The surface covered by the binder, on an ISL3 family transposase from Enterococcus cecorum, combined hydrophobic and aromatic side chains from N-terminal helices, neighbouring strands bearing charged residues, and a tyrosine-containing loop.

Target sequence: MSLLNNIKKTCPSTTTFIKKLLSIKDDNITFPTYTDALSEEEVHGVPSKVFSGLLSYPENPYCCPKCGVVGSVIKHTPKASLIQMIPYQNVPTYLRLYKQRYRCKDCDHTFSATTKIVDENCYLSNALKFAILNDLKEKCSMTDIANRYFVSTKTVERILKSYTYEVNPYTYQLPECLLVDEFKGTKDCHSKFCFIFSDGETGKGADPKVAPV

The starting design, a 68-residue helical minibinder: SNEPYYRRVVEESSETILDRSASRAQQRRALRLLQEAIALYAREGDPRNPELVELNGQMRFFALLLQP

In silico complex, binder last:
């Protein structure tokens, strides 16, 4: 019998402990008994701790999110995602989250239960992303951060780029042709320098690399 | 009742083991205290006690968690 059947057998005590340990704040995530909830596995060739749990809504969704038919939603086979978490005691740590899927009997649309602990189609937990961002604010090197959190330096760079874009939306709104002068002028900064200050205009919002000088 | 002693030890040991900032040595000491408290409670209790079954499961989980 598969690990999935054991994962569905919720154990309240391991659920409480694992949620506290991993800082999981989602009532729809539960964990089985200790034998099935925690394993030691190689992930990308590195010995890691893997927690296995279930994300399922307490009741099937009221209606199909695609066609709107009421009462048409039934459970579909759960699908696992491996989500990287903040390392426990300097050991790479993962959550194998079995996401309950649902199917509309009328239009055959399928969809998964969702959770705020990880973005759609992402393999890094939001807690891990915030921990990396906090260390970047402390001016730790990207190599040190990558080693500490067991991610590539490219991953650290992507997280920083995504956060910087979100905090300063004006850098995204500039036309590509204006950025041909570079942010200080890729070619020639005669007159069309990219606007880089957020509405905050505190100087903290200005990236020195992109600020007009 | 004498319940407060072992319950306090169980609670404090669990908090230490789950504390990401605790050292390995602190966590292993907490696991030993948990084992001793469970053993004391078990000597005076009904072995079929659901609470003892739960505490032993909790202890085994923490032992696995603290494995290198």
């Amino acid at each position: 019998m598969s690990l999935l059947n054991n994962i569905k057998k919720t154990c309240p005590s391991t659920t409480t402990f694992i949620k506290k340990l991993l800082s999981i704040k989602d009532d729809n995530i539960t964990f089985p008994t200790y034998t099935d909830a925690l394993s030691e596995e190689e992930v990308h060739g590195v010995p890691s701790k893997v927690f296995s749990g279930l994300l399922s809504y307490p009741e099937n969704p009221y209606c199909c999110p695609k066609c709107g038919v009421v009462g048409s939603v039934i459970k579909h086979t759960p699908k696992a995602s491996l989500i990287q978490m903040i390392p426990y005691q300097n050991v790479p740590t993962y959550l194998r989250l079995y996401k309950q899927r649902y199917r509309c009997k009328d239009c055959d649309h399928t969809f998964s239960a969702t959770t705020k602990i990880v973005d759609e189609n992402c393999y890094l937990s939001n807690a891990l992303k915030f921990a990396i961002l906090n260390d970047l604010k402390e001016k730790c090197s990207m190599t040190d951060i990558a080693n500490r959190y067991f991610v590539s330096t490219k991953t650290v760079e992507r997280i920083l780029k995504s956060y910087t874009y979100e905090v300063n939306p004006y850098t995204y709104q500039l036309p590509e042709c204006l950025l041909v002068d570079e942010f200080k002028g890729t070619k020639d900064c005669h007159s069309k320098f990219c606007f880089i200050f957020s509405d905050g205009e505190t100087g903290k919002g200005a990236d020195p690399k992109v600020a007009p000088v | 009742s004498n319940e407060p002693y072992y319950r306090r030890v169980v609670e404090e040991s669990s908090e230490t083991i789950l504390d990401r900032s605790a050292s390995r040595a602190q966590q292993r000491r907490a696991l030993r205290l948990l084992q001793e408290a469970i053993a004391l409670y078990a000597r005076e209790g009904d072995p079929r006690n659901p609470e003892l079954v739960e505490l032993n499961g909790q202890m085994r989980f923490f032992a696995l968690l603290l494995q290198p």

Every structure here, and every gain or loss of binding, was computed rather than measured. All mutations were in the binder, and each variant was compared with its parent, the best design up to that point.

## G57W and L65M

Engineered into the starting design, G57W and L65M loosened predicted binding. Both lay in helix 3, where a glycine gained a bulky indole and a leucine became a more flexible methionine. Neither parent nor variant had a reliable placement on the target, so contacts could not explain the loss.

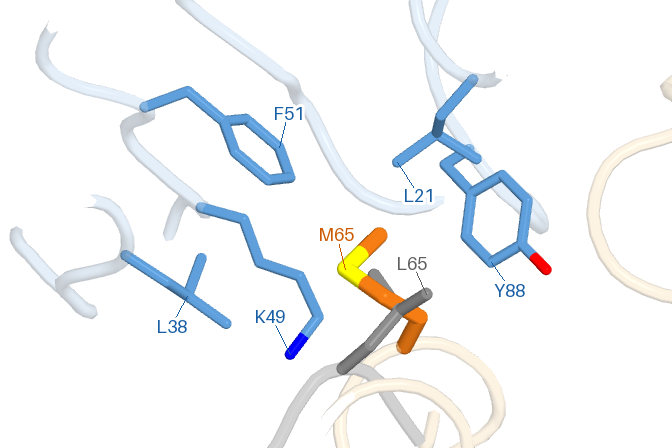
L65M near target L21, L38, K49, F51 and Y88, with the old side chain gray, the new one orange and target residues blue. These views use one predicted model apiece and draw its polar contacts as dashes; some don't hold up in repeat predictions, and the text doesn't count them.

## R20Y and R60K

Next to the parent, the R20Y/R60K variant was predicted to bind about equally well. In a binder loop, Y20 lay against target K20 and L21 and hydrogen-bonded to the latter's backbone, while K60 in helix 3 found no consistent partner. Those contacts brought no clear gain, and the parent stayed.

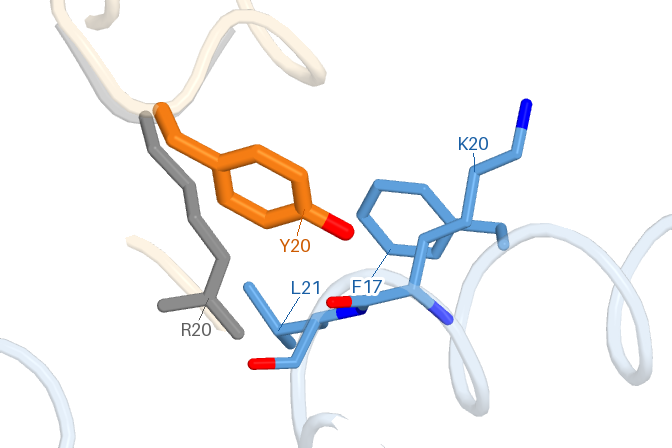
R20Y near target F17, K20 and L21, with the parent superposed on the new pose.

## I17K and L65T

I17K with L65T appeared to impair modelled binding. Helix 1 gained a charge and helix 3 a small polar side chain, each at the expense of an aliphatic one. Lost hydrophobic surface was a plausible cause, though the docking was too uncertain to show it.

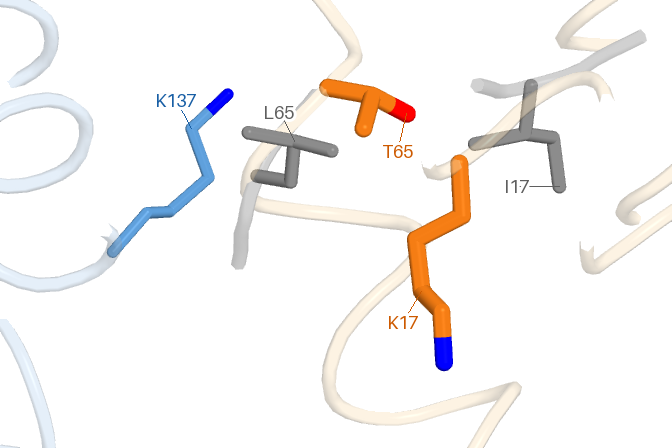
L65T and I17K with target K137, the parent overlaid on the new pose.

## F61S and P68K

For F61S with P68K, predicted binding went down. Helix 3 lost an aromatic ring and the terminal proline became lysine. With no trustworthy pose, the loss could not be traced to either.

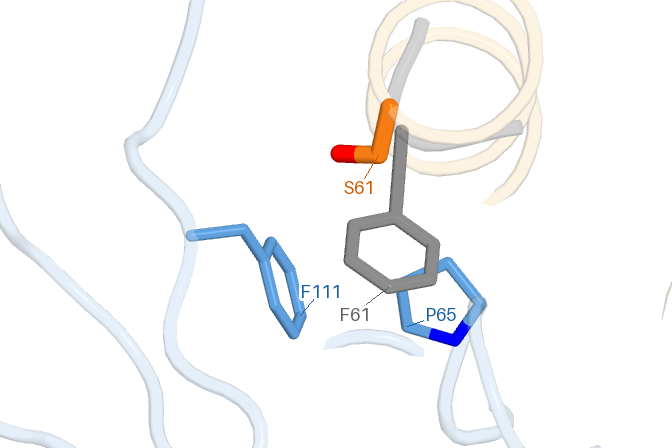
F61S with target P65 and F111, the parent overlaid on the new pose.

## L18I and R60I

Computed binding after L18I and R60I was about the same. The first exchanged isomers in helix 1, and the second removed a positive charge from helix 3. The binder's position remained unresolved.

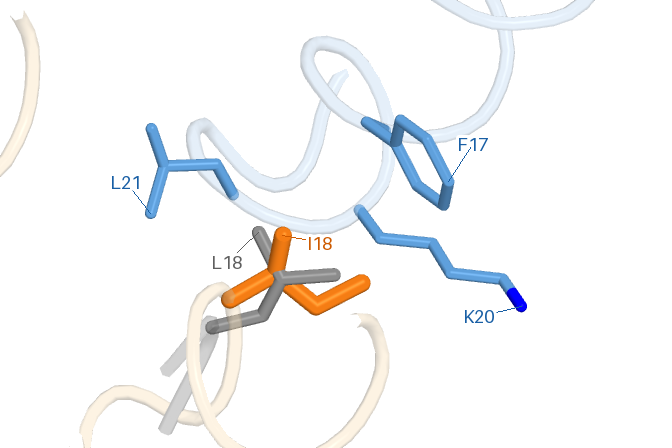
L18I beside target F17, K20 and L21.

## E12A and R60T

Relative to the parent, E12A and R60T left the predicted interaction essentially unchanged. Neither A12 in helix 1 nor T60 in helix 3 held a lasting contact with the target, consistent with both original charges being dispensable.

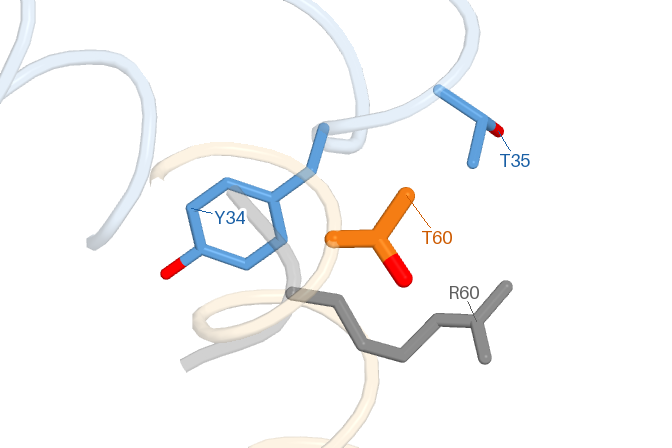
R60T with target Y34 and T35.

## R20P and F61A

Introduced together, R20P and F61A weakened modelled binding. Proline constrained a binder loop, and alanine cut the helix 3 ring back to a methyl group. No contacts could be assigned, but a second loss on removing F61 suggested that the ring mattered.

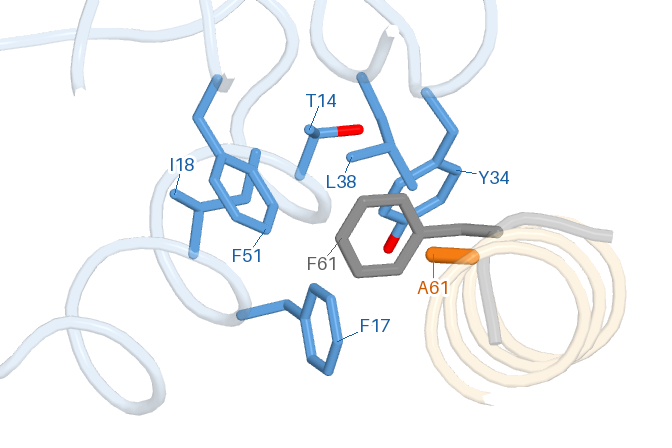
F61A among target F17, I18, Y34, L38 and F51.

## A22L and F62M

The A22L/F62M variant was expected to bind about as well as the parent. It enlarged a loop side chain and replaced a helix 3 aromatic with a flexible hydrophobe, without settling the binder into a defined pose.

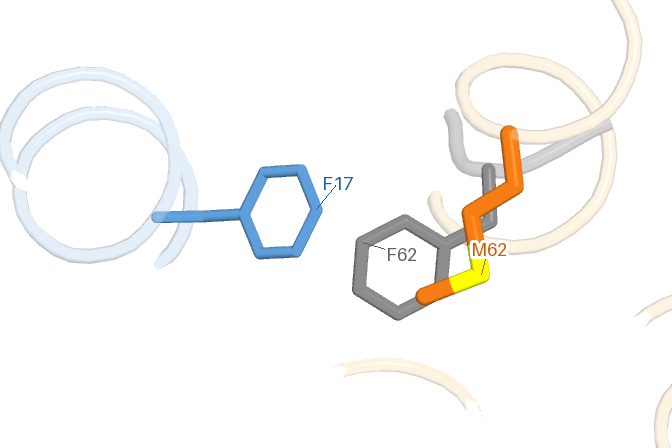
F62M beside target F17.

## E54W and Q58S

E54W with Q58S appeared to hurt predicted binding. These polar residues, a turn apart in helix 3, became a large aromatic and a short alcohol. The models were too uncertain to supply a reason.

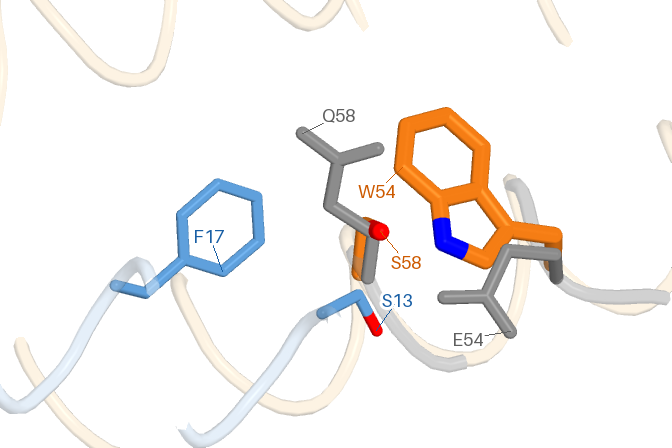
E54W and Q58S with target S13 and F17.

## I38L and P68R

For I38L with P68R, computed binding was roughly flat. Neither the conservative swap in helix 2 nor the new C-terminal charge yielded an interface that could be interpreted.

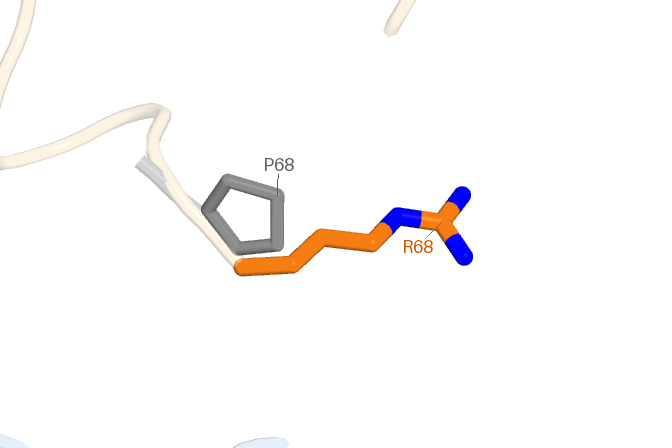
P68R, with no target residue close enough to draw.

## F61I and L65W

Predicted binding after F61I and L65W was weaker. Both helix 3 positions stayed hydrophobic, one shrinking and the other growing. Shape may therefore have mattered beyond hydrophobicity alone, although no dependable pose confirmed this.

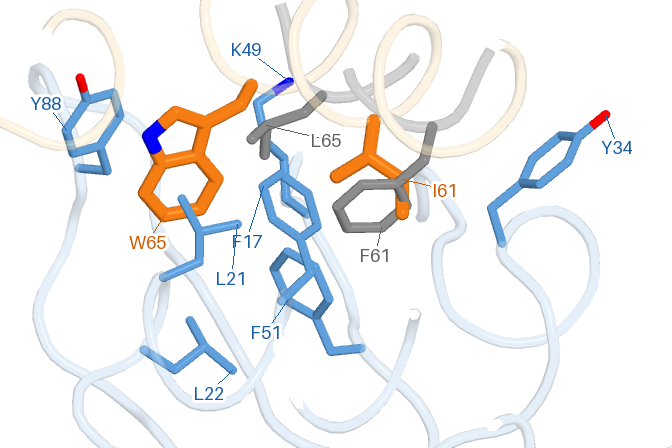
F61I and L65W among target F17, L21, Y34, F51 and Y88.

## R60M and L65Y

Relative to the parent, R60M and L65Y, both in helix 3, made the modelled interaction weaker. Contacts were again undefined. Other replacements of R60 had been tolerated, so the bulky, partly polar tyrosine was the likelier cause.

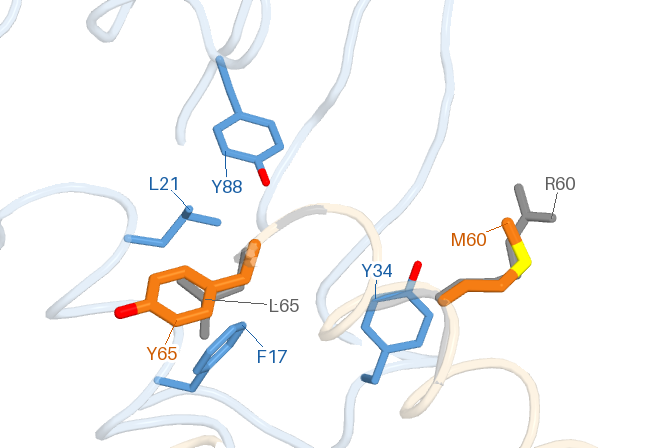
L65Y and R60M near target F17, L21, Y34 and Y88, the parent overlaid on the new pose.

## Q27Y and L65E

Built into the parent, Q27Y and L65E loosened predicted binding. Helix 2 gained an aromatic and helix 3 a carboxylate, which is costly to bury. The pose stayed uncertain, but every variant replacing L65 had now fared worse, always alongside a second mutation.

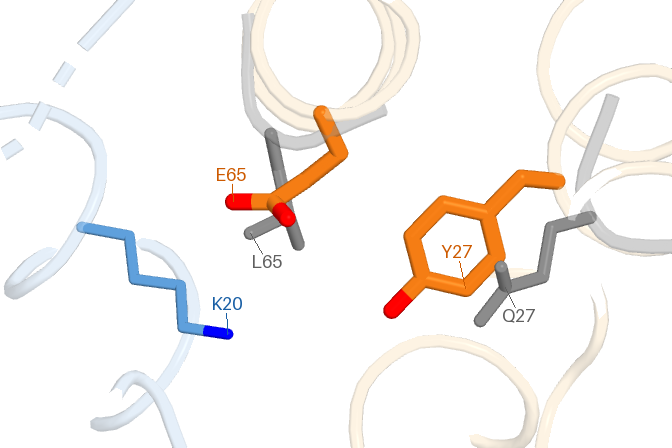
L65E and Q27Y with target K20, the parent overlaid on the new pose.

## Q27N and L64M

Next to the parent, still the starting design, the Q27N/L64M variant was predicted to bind far better. An ill-defined placement gave way to a clear one. M64 in helix 3 lay along target strand residues L38, S39 and E40, and its backbone hydrogen-bonded to target K49. N27 in helix 2 only grazed target Y88 and Q89.

Unbranched methionine may have fitted along the strand more easily than leucine, but the two mutations were never separated, so neither could take sole credit. Both were carried forward.

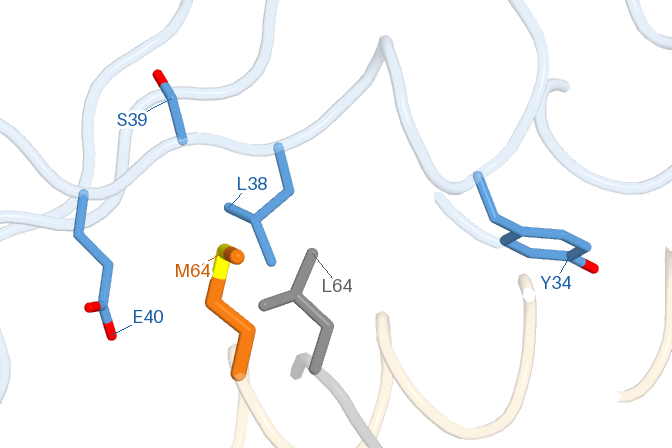
L64M with target Y34, L38, S39 and E40.

## G57A and Q67S

G57A with Q67S appeared to improve modelled binding. In the binder's tail, Q67 had reached target K49 through a backbone hydrogen bond. S67 kept that bond and added hydrogen bonds to target E40 and K49, suggesting that a short hydroxyl suited this charged pair.

A57 in helix 3 merely brushed target Y34 and T35, as glycine had, but could have helped by stabilizing the helix. This variant became the parent.

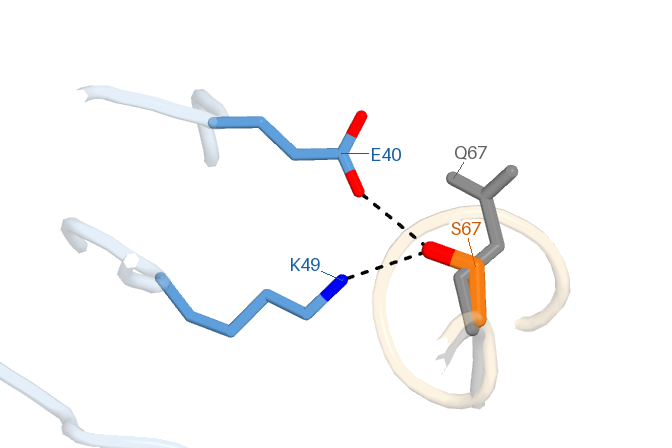
Q67S beside target E40 and K49.

## S23R and L66P

For S23R with L66P, predicted binding fell sharply. In the parent, loop residue S23 had no persistent target contact, whereas L66 in helix 3 rested on target Y88. The variant lost its defined pose. Proline probably removed that packing and distorted the helix end, though the arginine could also have contributed.

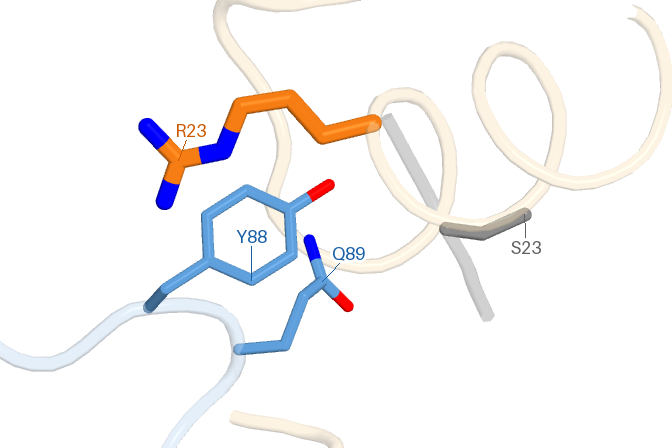
S23R near target Y88 and Q89, the variant overlaid on the parent's pose.

## F61K and F62L

Computed binding after F61K and F62L was far weaker. From helix 3, F61 had nestled among target F17, I18, Y34, L38 and F51, while its neighbour F62 leaned on target F17. The variant no longer docked reliably. A charge in that hydrophobic pocket was the likeliest cause, and the pocket offered a reason why serine, alanine and isoleucine had also accompanied losses: none would fill it as the ring did.

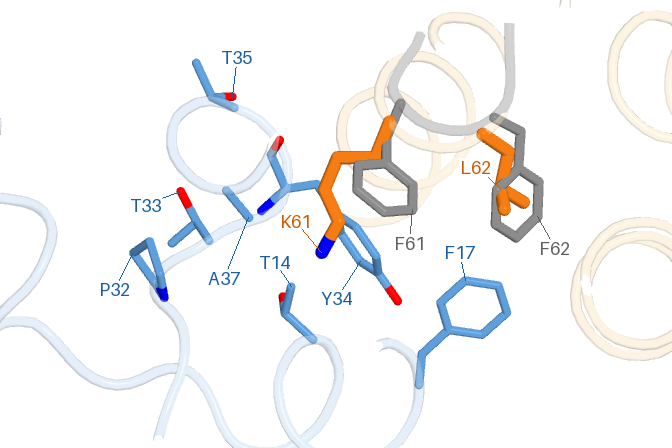
F61K and F62L near target F17, Y34, T35 and A37, the variant overlaid on the parent's pose.

## M64R and L66F

Relative to the parent, M64R and L66F made the predicted interaction much weaker. In helix 3, R64 retained packing on target L38 and the backbone bond to target K49. It added a hydrogen bond to the target's L38 backbone and a salt bridge with E40, but gave up methionine's packing on target S39 and E40. F66 only skimmed target Y88, where leucine had packed.

Elsewhere, binder N27 gained a hydrogen bond to target Q89, while binder R24 lost its bond to that residue's backbone. Binder S14 and E54 came off target F17 and Y34, respectively. The binder seemed to have shifted, with new polar bonds failing to repay lost packing.

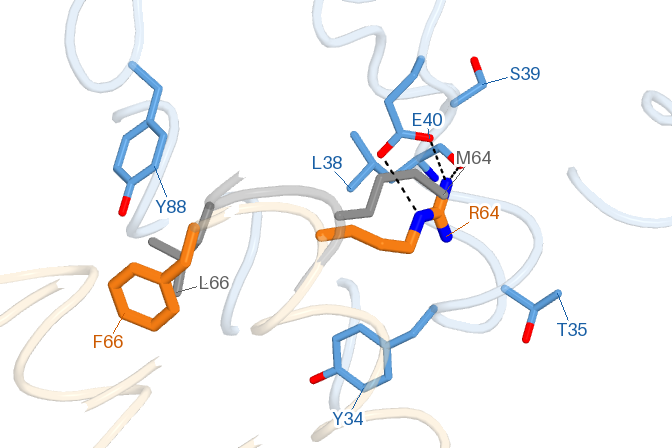
M64R and L66F with target L38, S39, E40 and Y88.

## The final design

The best design carried Q27N, G57A, L64M and Q67S. It had a confidently modelled interface and was predicted to bind far better than the start.

Final sequence: SNEPYYRRVVEESSETILDRSASRAQNRRALRLLQEAIALYAREGDPRNPELVELNAQMRFFAMLLSP

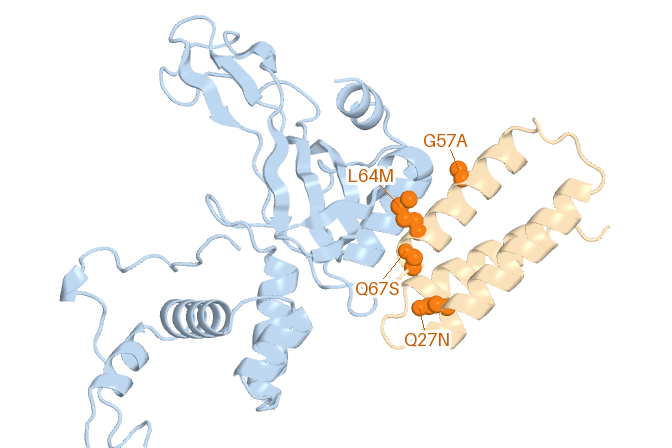
The final complex, with the target pale blue, the binder pale orange and side chains differing from the start as orange spheres.

The predictions favored an interface centred on binder helix 3, with phenylalanine at 61 in the hydrophobic pocket and leucine at 65 against target L21, L38 and Y88. They also favored flexible methionine at 64 along the strand, leucine at 66 on target Y88, and a small hydroxyl at 67 for target E40 and K49. Binder N27 and A57 accompanied the gains despite slight contact. Because mutations came in pairs, these preferences remained inferences.

Around that core, binder S14, I17, L18 and F62 covered target F17, binder E54 and Q58 met target Y34, and binder R20, A22 and R24 hydrogen-bonded to the target loop at P87 or Q89. The predictions argued against shrinking or charging binder position 61, replacing L65, putting proline at the end of helix 3, and trading close packing for extra polar bonds.